A helical minibinder for an Epsilonproteobacterial class I SAM-dependent methyltransferase

The surface this binder was designed to cover is a run of strand ends, loops and a short stretch of helix on a class I SAM-dependent methyltransferase from Epsilonproteobacteria. Acidic side chains are scattered across it, with aromatic and other nonpolar side chains between them and a few small polar groups nearby. Enzymes of this class transfer methyl groups from S-adenosylmethionine.

Target sequence: MKDNFKPSLIIKRYFNLAKGRVALDIACGLGRNSIFLASKGFLVDAVDISDIALKKLKGYKNINTIEADLDSYEIKKDFYNLIICVNFLNRELFKKIKNGLKKDGLLIYETFIEDHKNSMNKKYLLKNNELLKSFLDLNIIYYEEKRVSDNKDLKAFLVAKKI

On the target, the acids are Asp48, Glu67, Asp69, Asp71, Asp150 and Asp153. The nonpolar part includes Phe88, Phe112, Met120 and Leu125, with Tyr124 beside them, and the polar groups include Asn87, Ser119 and Asn121. The binder is a minibinder of 82 residues whose contacting positions lie on two helices, called helix 1 and helix 2 below.

Starting binder sequence: MTIEEKIKELKKEASYVRKKLAKVRPLIVEAEKKVEEAKKNGSEKLDEYIKELLALEGEEEVLQIDLAFIMRDLIRELRKLQ

Predicted starting complex, target first:
């Protein structure tokens, strides 16, 4: 099975903590996580700037594809039971994410941290502890910074609940 | 930087990542063959070959993610010209 179609492990492990089934997938790409959530009964807003990436998702009944520039995208306020963001970073979205969660809504966020072994442009990378610090006003259920063994890249993993 | 200069730099970054992908993908094909043959033959090296394949697949995945970041920025800049 190609990794492009496997959901992220953090989402498989924690999705069931969401008490409702309305979800936002930020920068969803080809939609592996949206497809997984839809298979678990979620209604998913899958947002990406690339209409080519979103084409694959248009056949799924429980996935609403939204072509949008995430730098300016307006997240619906107090609307989502679950917001996920995997392998994407826009710091301007942090406040919008918090406002988009319903009370008791769940955030799952996983992306890369700046590291000497990572050649990606630093503008795409978190600083140390940044993801945790940015969401400390939520109830932190899980936080870890660790190297992924196959890639040797440092990533942050966050699960948090809006109180 | 101007919009045109940003586009030029993003295209260079994408090209560099694509060149790296082009080098990694044949190595993955060879590693897959070694794993498949080791399974057929009951080779004691099977675990070693699986580890090598997973490392290459991990490298490809990070390059694909890097390219996705670059392409999203490129799409954004190109739309400013419309």
């Amino acid at each position: 099975m190609k990794d492009n179609f496997k959901p992220s492990l953090i989402i498989k492990r924690y999705f069931n903590l969401a008490k409702g089934r309305v979800a936002l997938d930020i920068a969803c790409g080809l939609g592996r996580n949206s497809i997984f959530l839809a298979s678990k009964g979620f209604l998913v807003d899958a947002v990406d700037i690339s209409d080519i990436a979103l084409k694959k998702l248009k056949g799924y009944k429980n996935i609403n594809t939204i072509e949008a520039d995430l730098d300016s995208y307006e997240i619906k306020k107090d609307f989502y039971n679950l917001i996920i963001c995997v392998n994407f970073l826009n710091r301007e979205l942090f406040k919008k994410i918090k406002n988009g969660l319903k009370k008791d809504g769940l955030l799952i966020y996983e992306t890369f941290i700046e590291d000497h072994k990572n050649s990606m442009n630093k503008k795409y990378l978190l600083k140390n502890n940044e993801l945790l610090k940015s969401f400390l006003d939520l109830n932190i259920i899980y936080y870890e910074e660790k190297r992924v063994s196959d890639n040797k890249d440092l990533k942050a993993f966050l699960v948090a609940k809006k109180i | 930087m101007t919009i045109e200069e940003k586009i030029k730099e993003l295209k260079k970054e994408a090209s560099y990542v694509r060149k790296k992908l082009a080098k990694v993908r044949p190595l993955i094909v060879e590693a897959e063959k070694k794993v498949e043959e080791a399974k057929k033959n009951g080779s004691e090296k099977l675990d070693e070959y699986i580890k090598e394949l997973l490392a290459l697949e991990g490298e490809e995945e990070v390059l694909q993610i890097d390219l996705a970041f670059i392409m999203r920025d490129l799409i954004r800049e190109l739309r400013k010209l419309q």

Both the structures and the outcomes below are computed: they express how good an interface is predicted to be, and no experiment stands behind them. The starting design had no confidently predicted placement on the target, so its own contacts could not be read. It served as the first reference, and each mutant was compared with the best design so far.

1. The first mutant carried Gln64 to Leu and Arg72 to Asn, both on helix 2 of the binder. The predicted binding outcome, with the reference as the point of comparison, was a loss, and the reference stayed. Neither design was placed confidently, so contacts cannot explain the result. The mutations exchanged a polar side chain for a nonpolar one and a positive charge for a neutral amide; losing that charge may have been unhelpful near so acidic a surface.

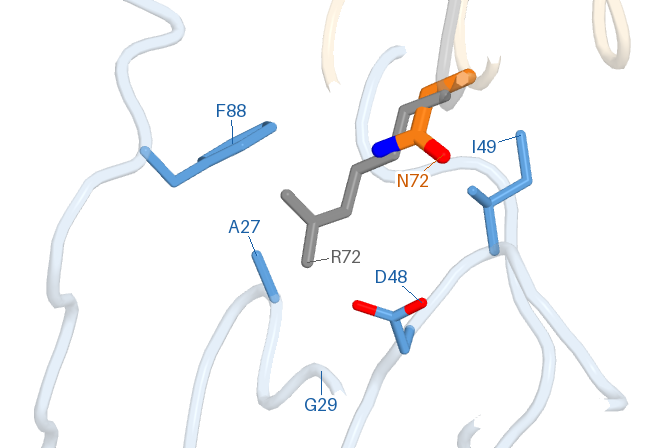
Binder mutation Arg72 to Asn, old side chain in gray and new one in orange, with target residues Ala27, Gly29, Asp48, Ile49 and Phe88 in blue. Here and below, any dashes link polar atoms that lie close in one sampled model; the text counts only contacts that most of the models share.

2. The next mutant combined Phe69 to Tyr with Arg72 to Thr, again on helix 2. Following these mutations, the target was predicted to be bound worse than by the reference, which was kept. Tyr retains the aromatic ring of Phe and adds a hydroxyl, while Thr is shorter than Arg and uncharged. With no reliable pose before or after, the loss cannot be assigned to either change, though the missing positive charge is again a possible contributor.

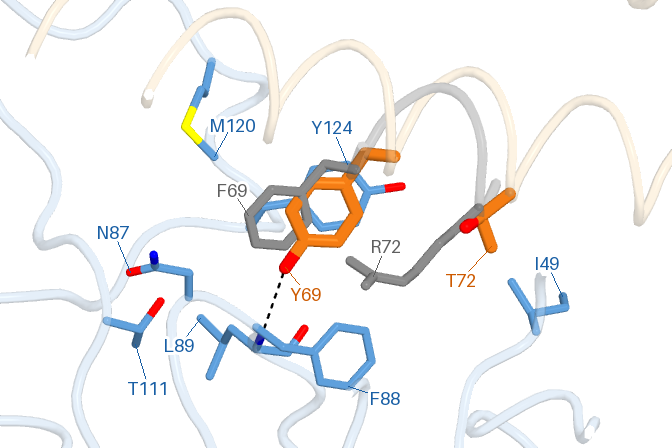
Binder mutations Phe69 to Tyr and Arg72 to Thr, with target residues including Asn87, Phe88, Met120 and Tyr124.

3. This mutant paired Glu13 to Leu on helix 1 with Glu61 to Ala on helix 2. In this binder, the pair reduced predicted binding, and neither mutation was carried forward. Both replaced an acid with a nonpolar side chain. That might have been expected to ease repulsion from an acidic target, but the prediction did not reward it, and without a confident pose the contacts offer no reason.

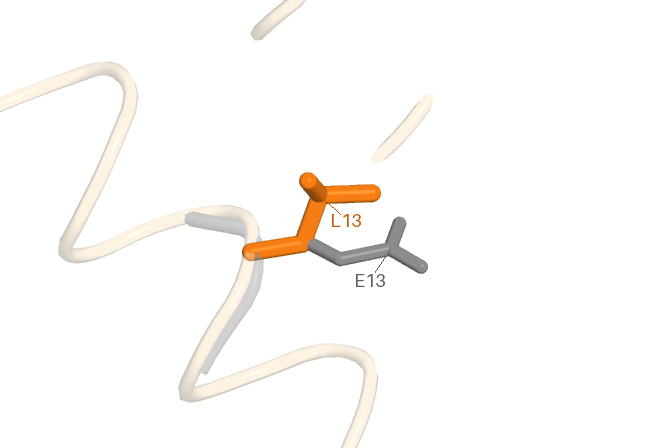
Binder mutation Glu13 to Leu, with the old binder laid onto the new pose; no target residue is close enough to be drawn.

4. Here Lys20 on helix 1 became His, and Glu59 on helix 2 became Phe. The pair was likely, relative to the reference, detrimental to binding the target, so the reference was unchanged. His is less reliably charged than Lys, and Phe puts a large nonpolar ring where an acid had been. A ring helps only if it finds a surface to cover, and no dependable pose showed whether this one did.

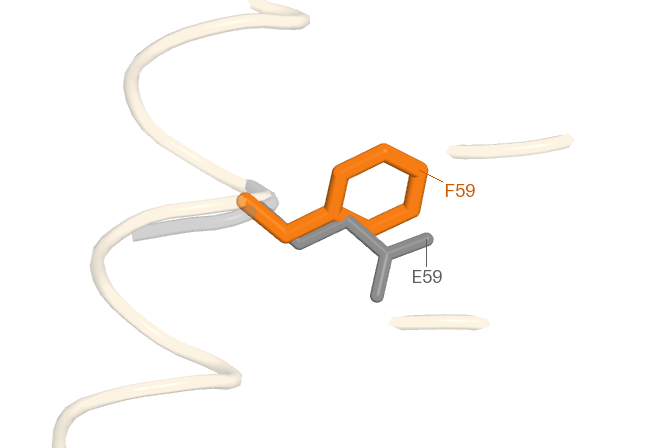
Binder mutation Glu59 to Phe, with the old binder laid onto the new pose; no target residue is close enough to be drawn.

5. The mutations were Glu61 to Lys and Arg72 to Met, both on helix 2. The predicted outcome was a loss against the reference, which remained in place. One change put a positive charge where there had been a negative one; the other removed a positive charge and left a flexible nonpolar chain. A plausible inference is that charge gained at position 61 did not make up for charge lost at 72, but no confident contacts were available to test it.

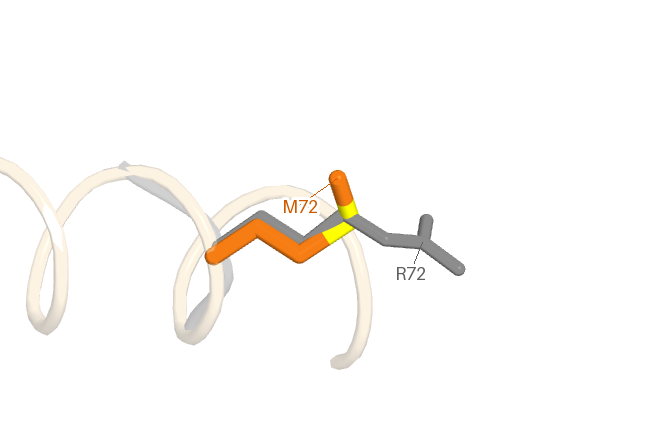
Binder mutation Arg72 to Met, with the old binder laid onto the new pose; no target residue is close enough to be drawn.

6. Lys20 to Glu on helix 1 was tried together with Arg72 to Gln on helix 2. Following this pair, the target was predicted to be bound worse than by the reference, and the pair was dropped. Both mutations made the binder less positive, the first by reversing a charge and the second by neutralizing one. That direction seems ill suited to an acidic surface, although the contacts themselves remained unresolved.

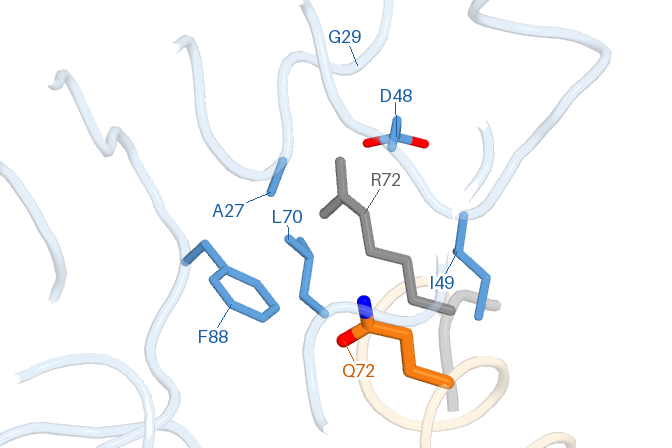
Binder mutation Arg72 to Gln, with target residues including Asp48, Ile49 and Phe88.

7. This mutant joined Ile70 to Leu with Arg72 to Met on helix 2. In this binder, the two mutations together reduced predicted binding, and the reference held. Ile and Leu are similar in size and equally nonpolar, so the sharper chemical change was the loss of charge at position 72. That makes it the more likely cause, but the pair was not separated and no confident pose was available.

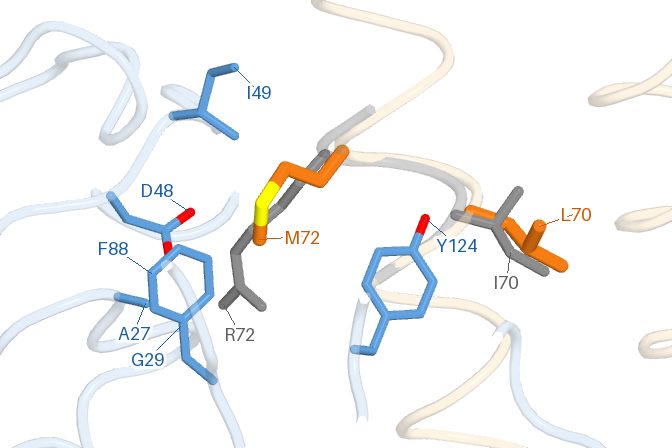
Binder mutations Arg72 to Met and Ile70 to Leu, with target residues including Asp48, Ile49, Phe88 and Tyr124.

8. Two positions on helix 2 changed here: Ala55 to Phe and Asp66 to Trp. The pair was likely, relative to the reference, strongly beneficial for binding the target, and this mutant became the new reference. The interface could now be read. Phe55 lay against the target's Asp150 and Lys152, while Trp66 covered Ser119, Met120, Asn121 and Tyr124. The large aromatic side chains probably helped by burying more surface than Ala and Asp could, but the prediction does not divide the gain between them.

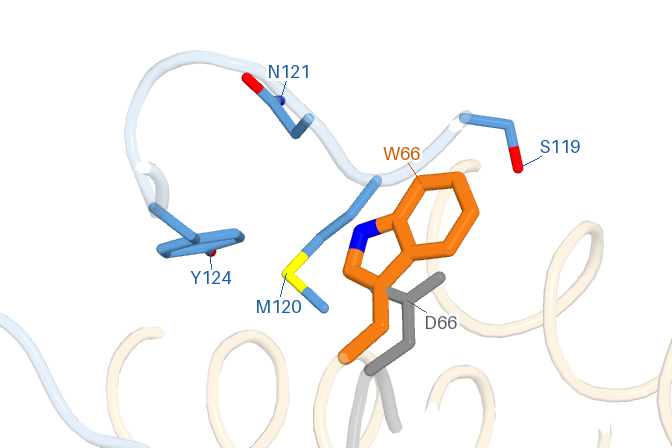
Binder mutation Asp66 to Trp, with target residues Ser119, Met120, Asn121 and Tyr124.

9. The mutations were Ile65 to Thr and Arg76 to Tyr, both on helix 2. Compared with the new reference, the predicted outcome was a loss, and neither was kept. Ile65 had packed on the target's Asn87 and Phe112; Thr65 kept those neighbors, reached Met120 and added a hydrogen bond to Asn87. Arg76 had formed salt bridges with Asp69 and Asp71, whereas Tyr76 only packed on Asp69. Binder Glu61 also gained a hydrogen bond to Asn87 and a salt bridge with Lys155, but came near the like-charged Glu110. The lost charge pairing at position 76 is the likeliest reason, since Tyr cannot replace it.

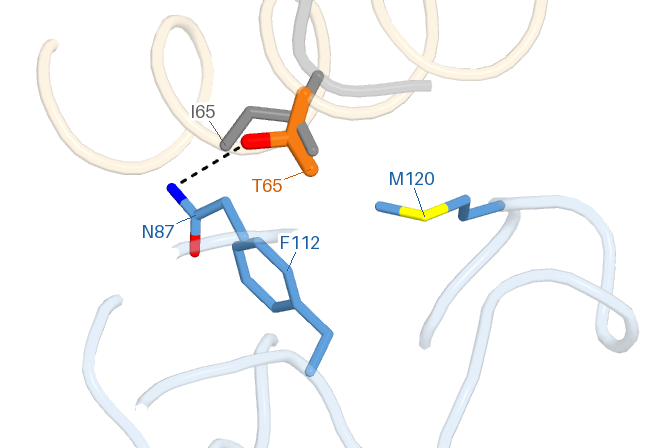
Binder mutation Ile65 to Thr, with target residues Asn87, Phe112 and Met120.

10. Gly58 to Ala and Phe69 to Trp were introduced together on helix 2. Following them, the target was predicted to be bound better than by the reference, and both were carried forward. Position 58 made only slight contact with the target before and after. Phe69 had packed on Asn87, Phe88, Leu89, Met120 and Tyr124. Trp69 gave up Phe88 and Leu89, took on Phe112 and Leu125, and its side chain hydrogen-bonded to the backbone of Asn87. Binder Val62 also gained packing on Met120, while Glu59 lost Lys152. Trp, being both broadly nonpolar and able to hydrogen-bond, plausibly suits this mixed patch, though Ala58 may have contributed.

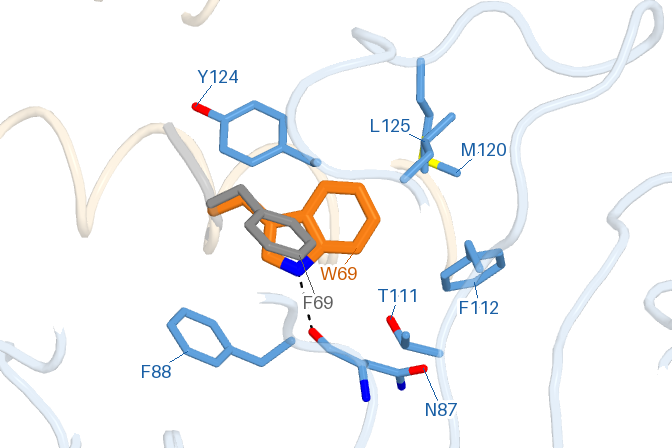
Binder mutation Phe69 to Trp, with target residues including Asn87, Phe112, Met120, Tyr124 and Leu125.

11. This mutant carried Lys51 to Ala and Ile70 to Val on helix 2. In this binder, the pair greatly reduced predicted binding, and the reference stood. Position 51 had no steady contact with the target either way. Ile70 had only grazed Tyr124, and Val70 packed on it more firmly. Elsewhere, Arg76 lost its salt bridge with Asp69, which may have hurt, but the contacts do not fully account for so large a drop.

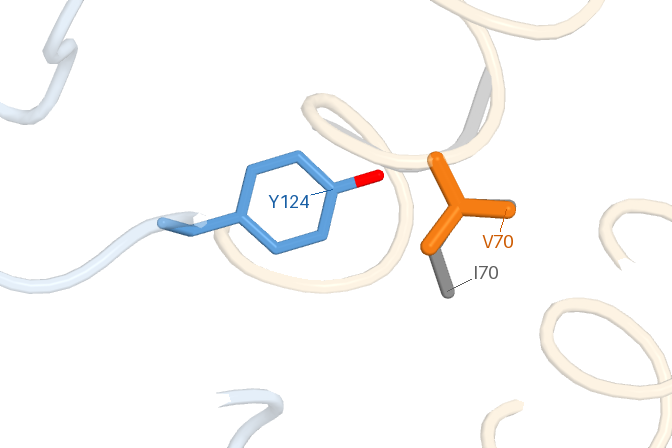
Binder mutation Ile70 to Val, with target residue Tyr124.

12. Leu54 to Arg was combined with Ile70 to Val, both on helix 2. The pair was likely, relative to the reference, highly detrimental to binding the target, and it was set aside. Leu54 had not touched the target steadily, and Arg54 made only light contact with Asp150. Val70, like Ile70, brushed Tyr124. The larger effects were indirect: Phe55 lost Asp150, Val62 lost Met120, and Trp69 exchanged Phe112 for Phe88 and Leu89. The weakened nonpolar packing may explain the drop, but which mutation caused it is unresolved.

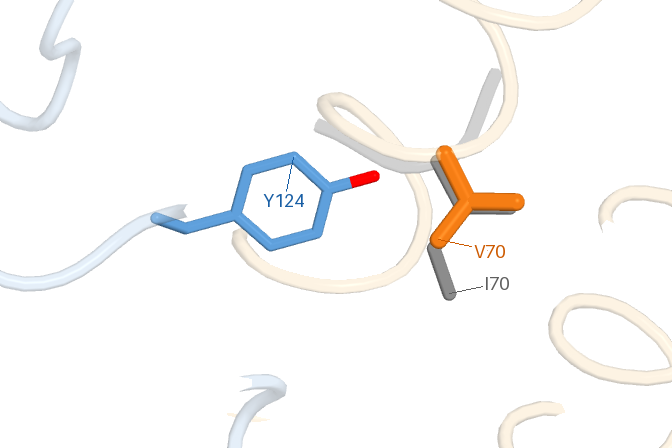
Binder mutation Ile70 to Val, in the mutant that also carried Leu54 to Arg, with target residue Tyr124.

13. On helix 1, Glu13 became Tyr and Arg25 became Glu. The predicted outcome, set against the reference, was a large loss, and the reference was retained. Glu13 had hydrogen-bonded to and packed on the target's Asn121, while Arg25 had no steady contact. The mutant no longer had a confident pose, so the new side chains cannot be placed. Losing the polar contact with Asn121 may have mattered, as may the charge reversal at position 25.

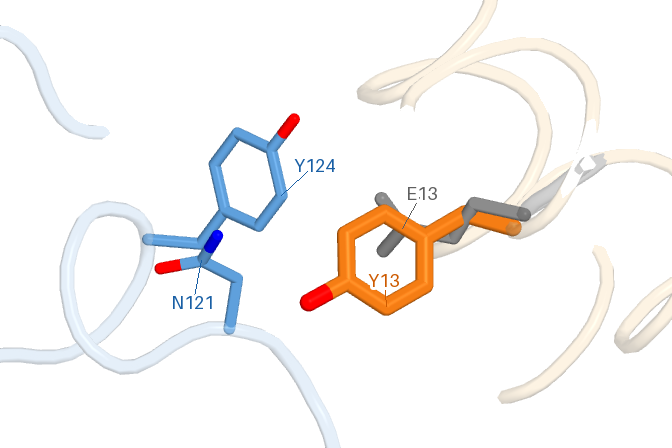
Binder mutation Glu13 to Tyr, with target residues Asn121 and Tyr124.

14. Ala58 to Phe and Glu60 to Arg were made on helix 2. Following these mutations, the target was predicted to be bound about as well as by the reference, so the reference was not replaced. Ala58 had only skimmed Ser149, whereas Phe58 packed on Val148, Ser149 and Asp153. Position 60 had no steady contact in either form. The extra packing brought no predicted gain, perhaps because much of what the ring met there is polar.

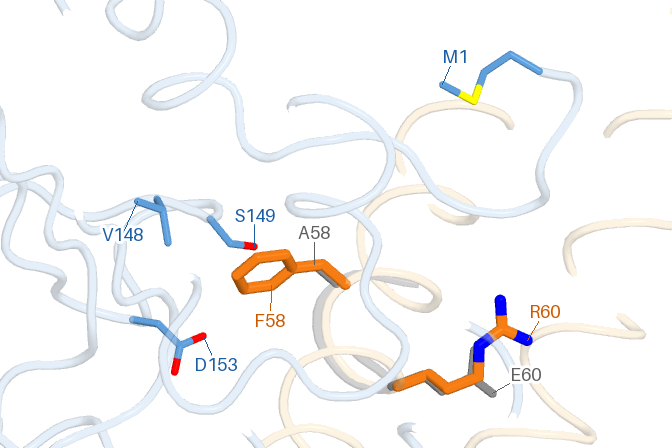
Binder mutations Ala58 to Phe and Glu60 to Arg, with target residues including Val148, Ser149 and Asp153.

15. The mutations were Asp47 to Pro and Arg79 to Lys, both on helix 2. In this binder, the pair sharply reduced predicted binding, and the reference was kept. Position 47 did not touch the target steadily before or after. Arg79 had made a salt bridge with Glu67 and a side-chain hydrogen bond to the backbone of Ile49; Lys79 kept only the salt bridge. Phe55 also lost its packing on Asp150. Pro fits poorly within a helix, so a disturbed helix 2 is a reasonable inference.

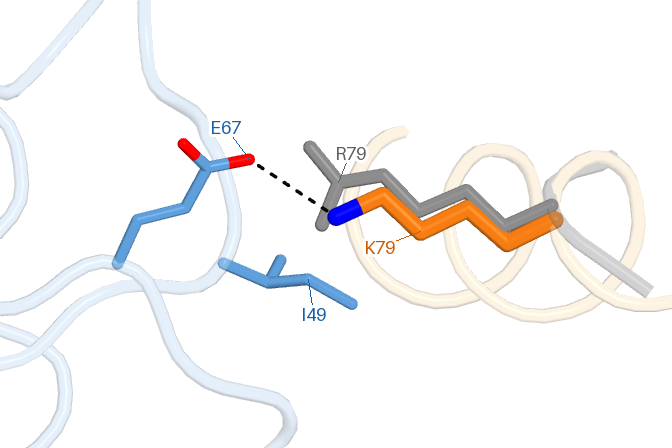
Binder mutation Arg79 to Lys, in the mutant that also carried Asp47 to Pro, with target residues Ile49 and Glu67.

16. Lys20 to Arg on helix 1 accompanied Arg79 to Lys on helix 2. The pair was likely, relative to the reference, neutral for binding the target, and the reference did not change. Arg20 formed a hydrogen bond to Ser119, which Lys20 had only approached, but it also sat near the like-charged Lys152. Lys79 again kept the salt bridge with Glu67 and lost the hydrogen bond to the Ile49 backbone. Because Arg79 to Lys was tolerated here, the heavy loss it shared with Asp47 to Pro probably owed more to the proline.

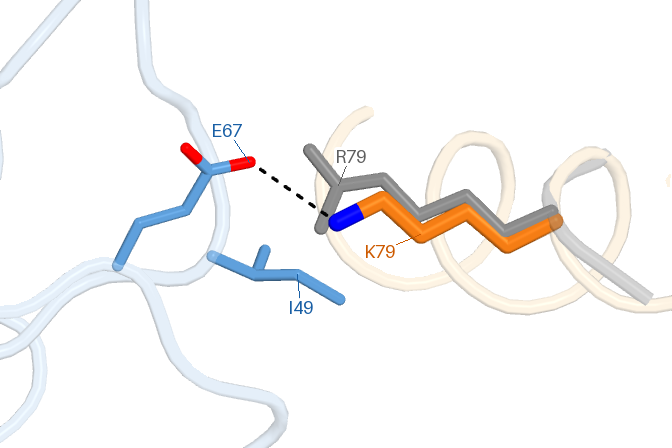
Binder mutation Arg79 to Lys, in the mutant that also carried Lys20 to Arg, with target residues Ile49 and Glu67.

17. Arg72 to Glu and Arg76 to Thr were made together on helix 2. The predicted outcome against the reference was a large loss, and neither was adopted. Arg72 had formed a salt bridge with Asp48 and packed on Ile49 and Phe88, while Arg76 had paired with Asp69 and Asp71. The mutant had no confident pose. Glu72 would be expected to repel Asp48, and Thr76 cannot pair with the acids, so the loss fits simple electrostatics, though the two effects were not separated.

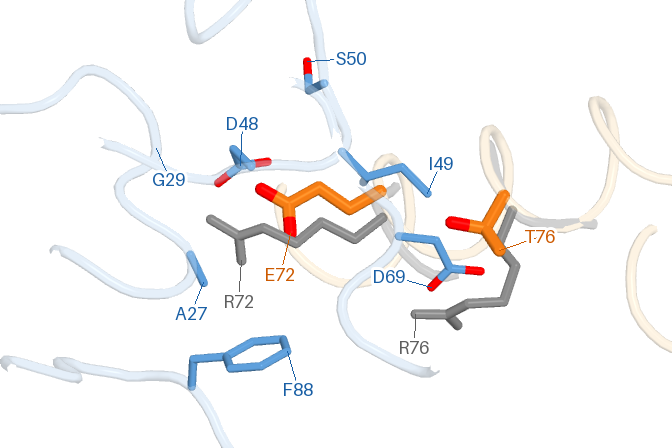
Binder mutations Arg72 to Glu and Arg76 to Thr, with the mutant laid onto the earlier design's pose and target residues including Asp48, Ile49, Asp69 and Phe88.

The best design overall was the mutant from paragraph 10, which carries Ala55 to Phe, Gly58 to Ala, Asp66 to Trp and Phe69 to Trp. It was predicted to bind far better than the starting design, through a confidently modelled interface.

Final binder sequence: MTIEEKIKELKKEASYVRKKLAKVRPLIVEAEKKVEEAKKNGSEKLDEYIKELLFLEAEEEVLQIWLAWIMRDLIRELRKLQ

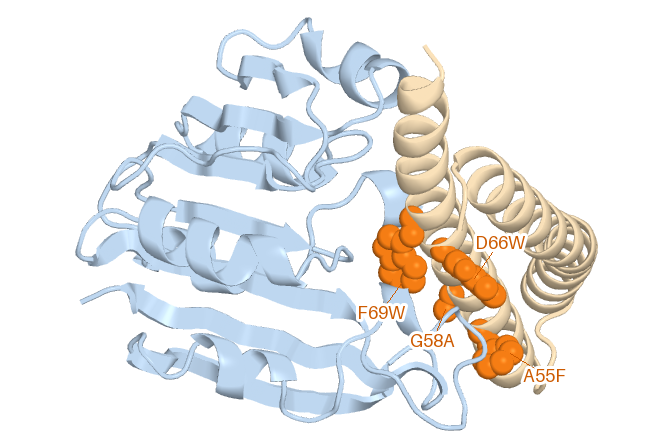
The whole final complex, with the target in pale blue, the binder in pale orange and the side chains that differ from the start shown as orange spheres.

What this target wants from a binder, as far as the predictions go, is a helix with a broad nonpolar face and positive charges toward its end. Trp66 and Trp69 cover the patch around Met120 and Tyr124, with Val62 and Ile65 filling in toward Phe112 and Phe55 resting on Asp150. The predictions favor large aromatic side chains at 55, 66 and 69, although each arrived with a partner. Bulk alone is not enough, since Phe58 added packing without a predicted benefit.

The arginines answer the target's acids: Arg72 meets Asp48, Arg76 meets Asp69 and Asp71, and Arg79 meets Glu67. Every replacement tried at 72 removed the positive charge and coincided with a predicted loss, as did both replacements at 76, always alongside another mutation. At 79, Lys appears to be an acceptable substitute. Asp73 pairs with Lys123 and hydrogen-bonds to Tyr124, and Glu13 hydrogen-bonds to Asn121, so an acid looks useful at these two positions, though 73 was never varied.

The predictions advise against neutral or acidic side chains at 72, uncharged ones at 76, and proline at 47. They also urge caution with Ile70 to Val, which appeared only in mutants with large predicted losses but was never tested alone.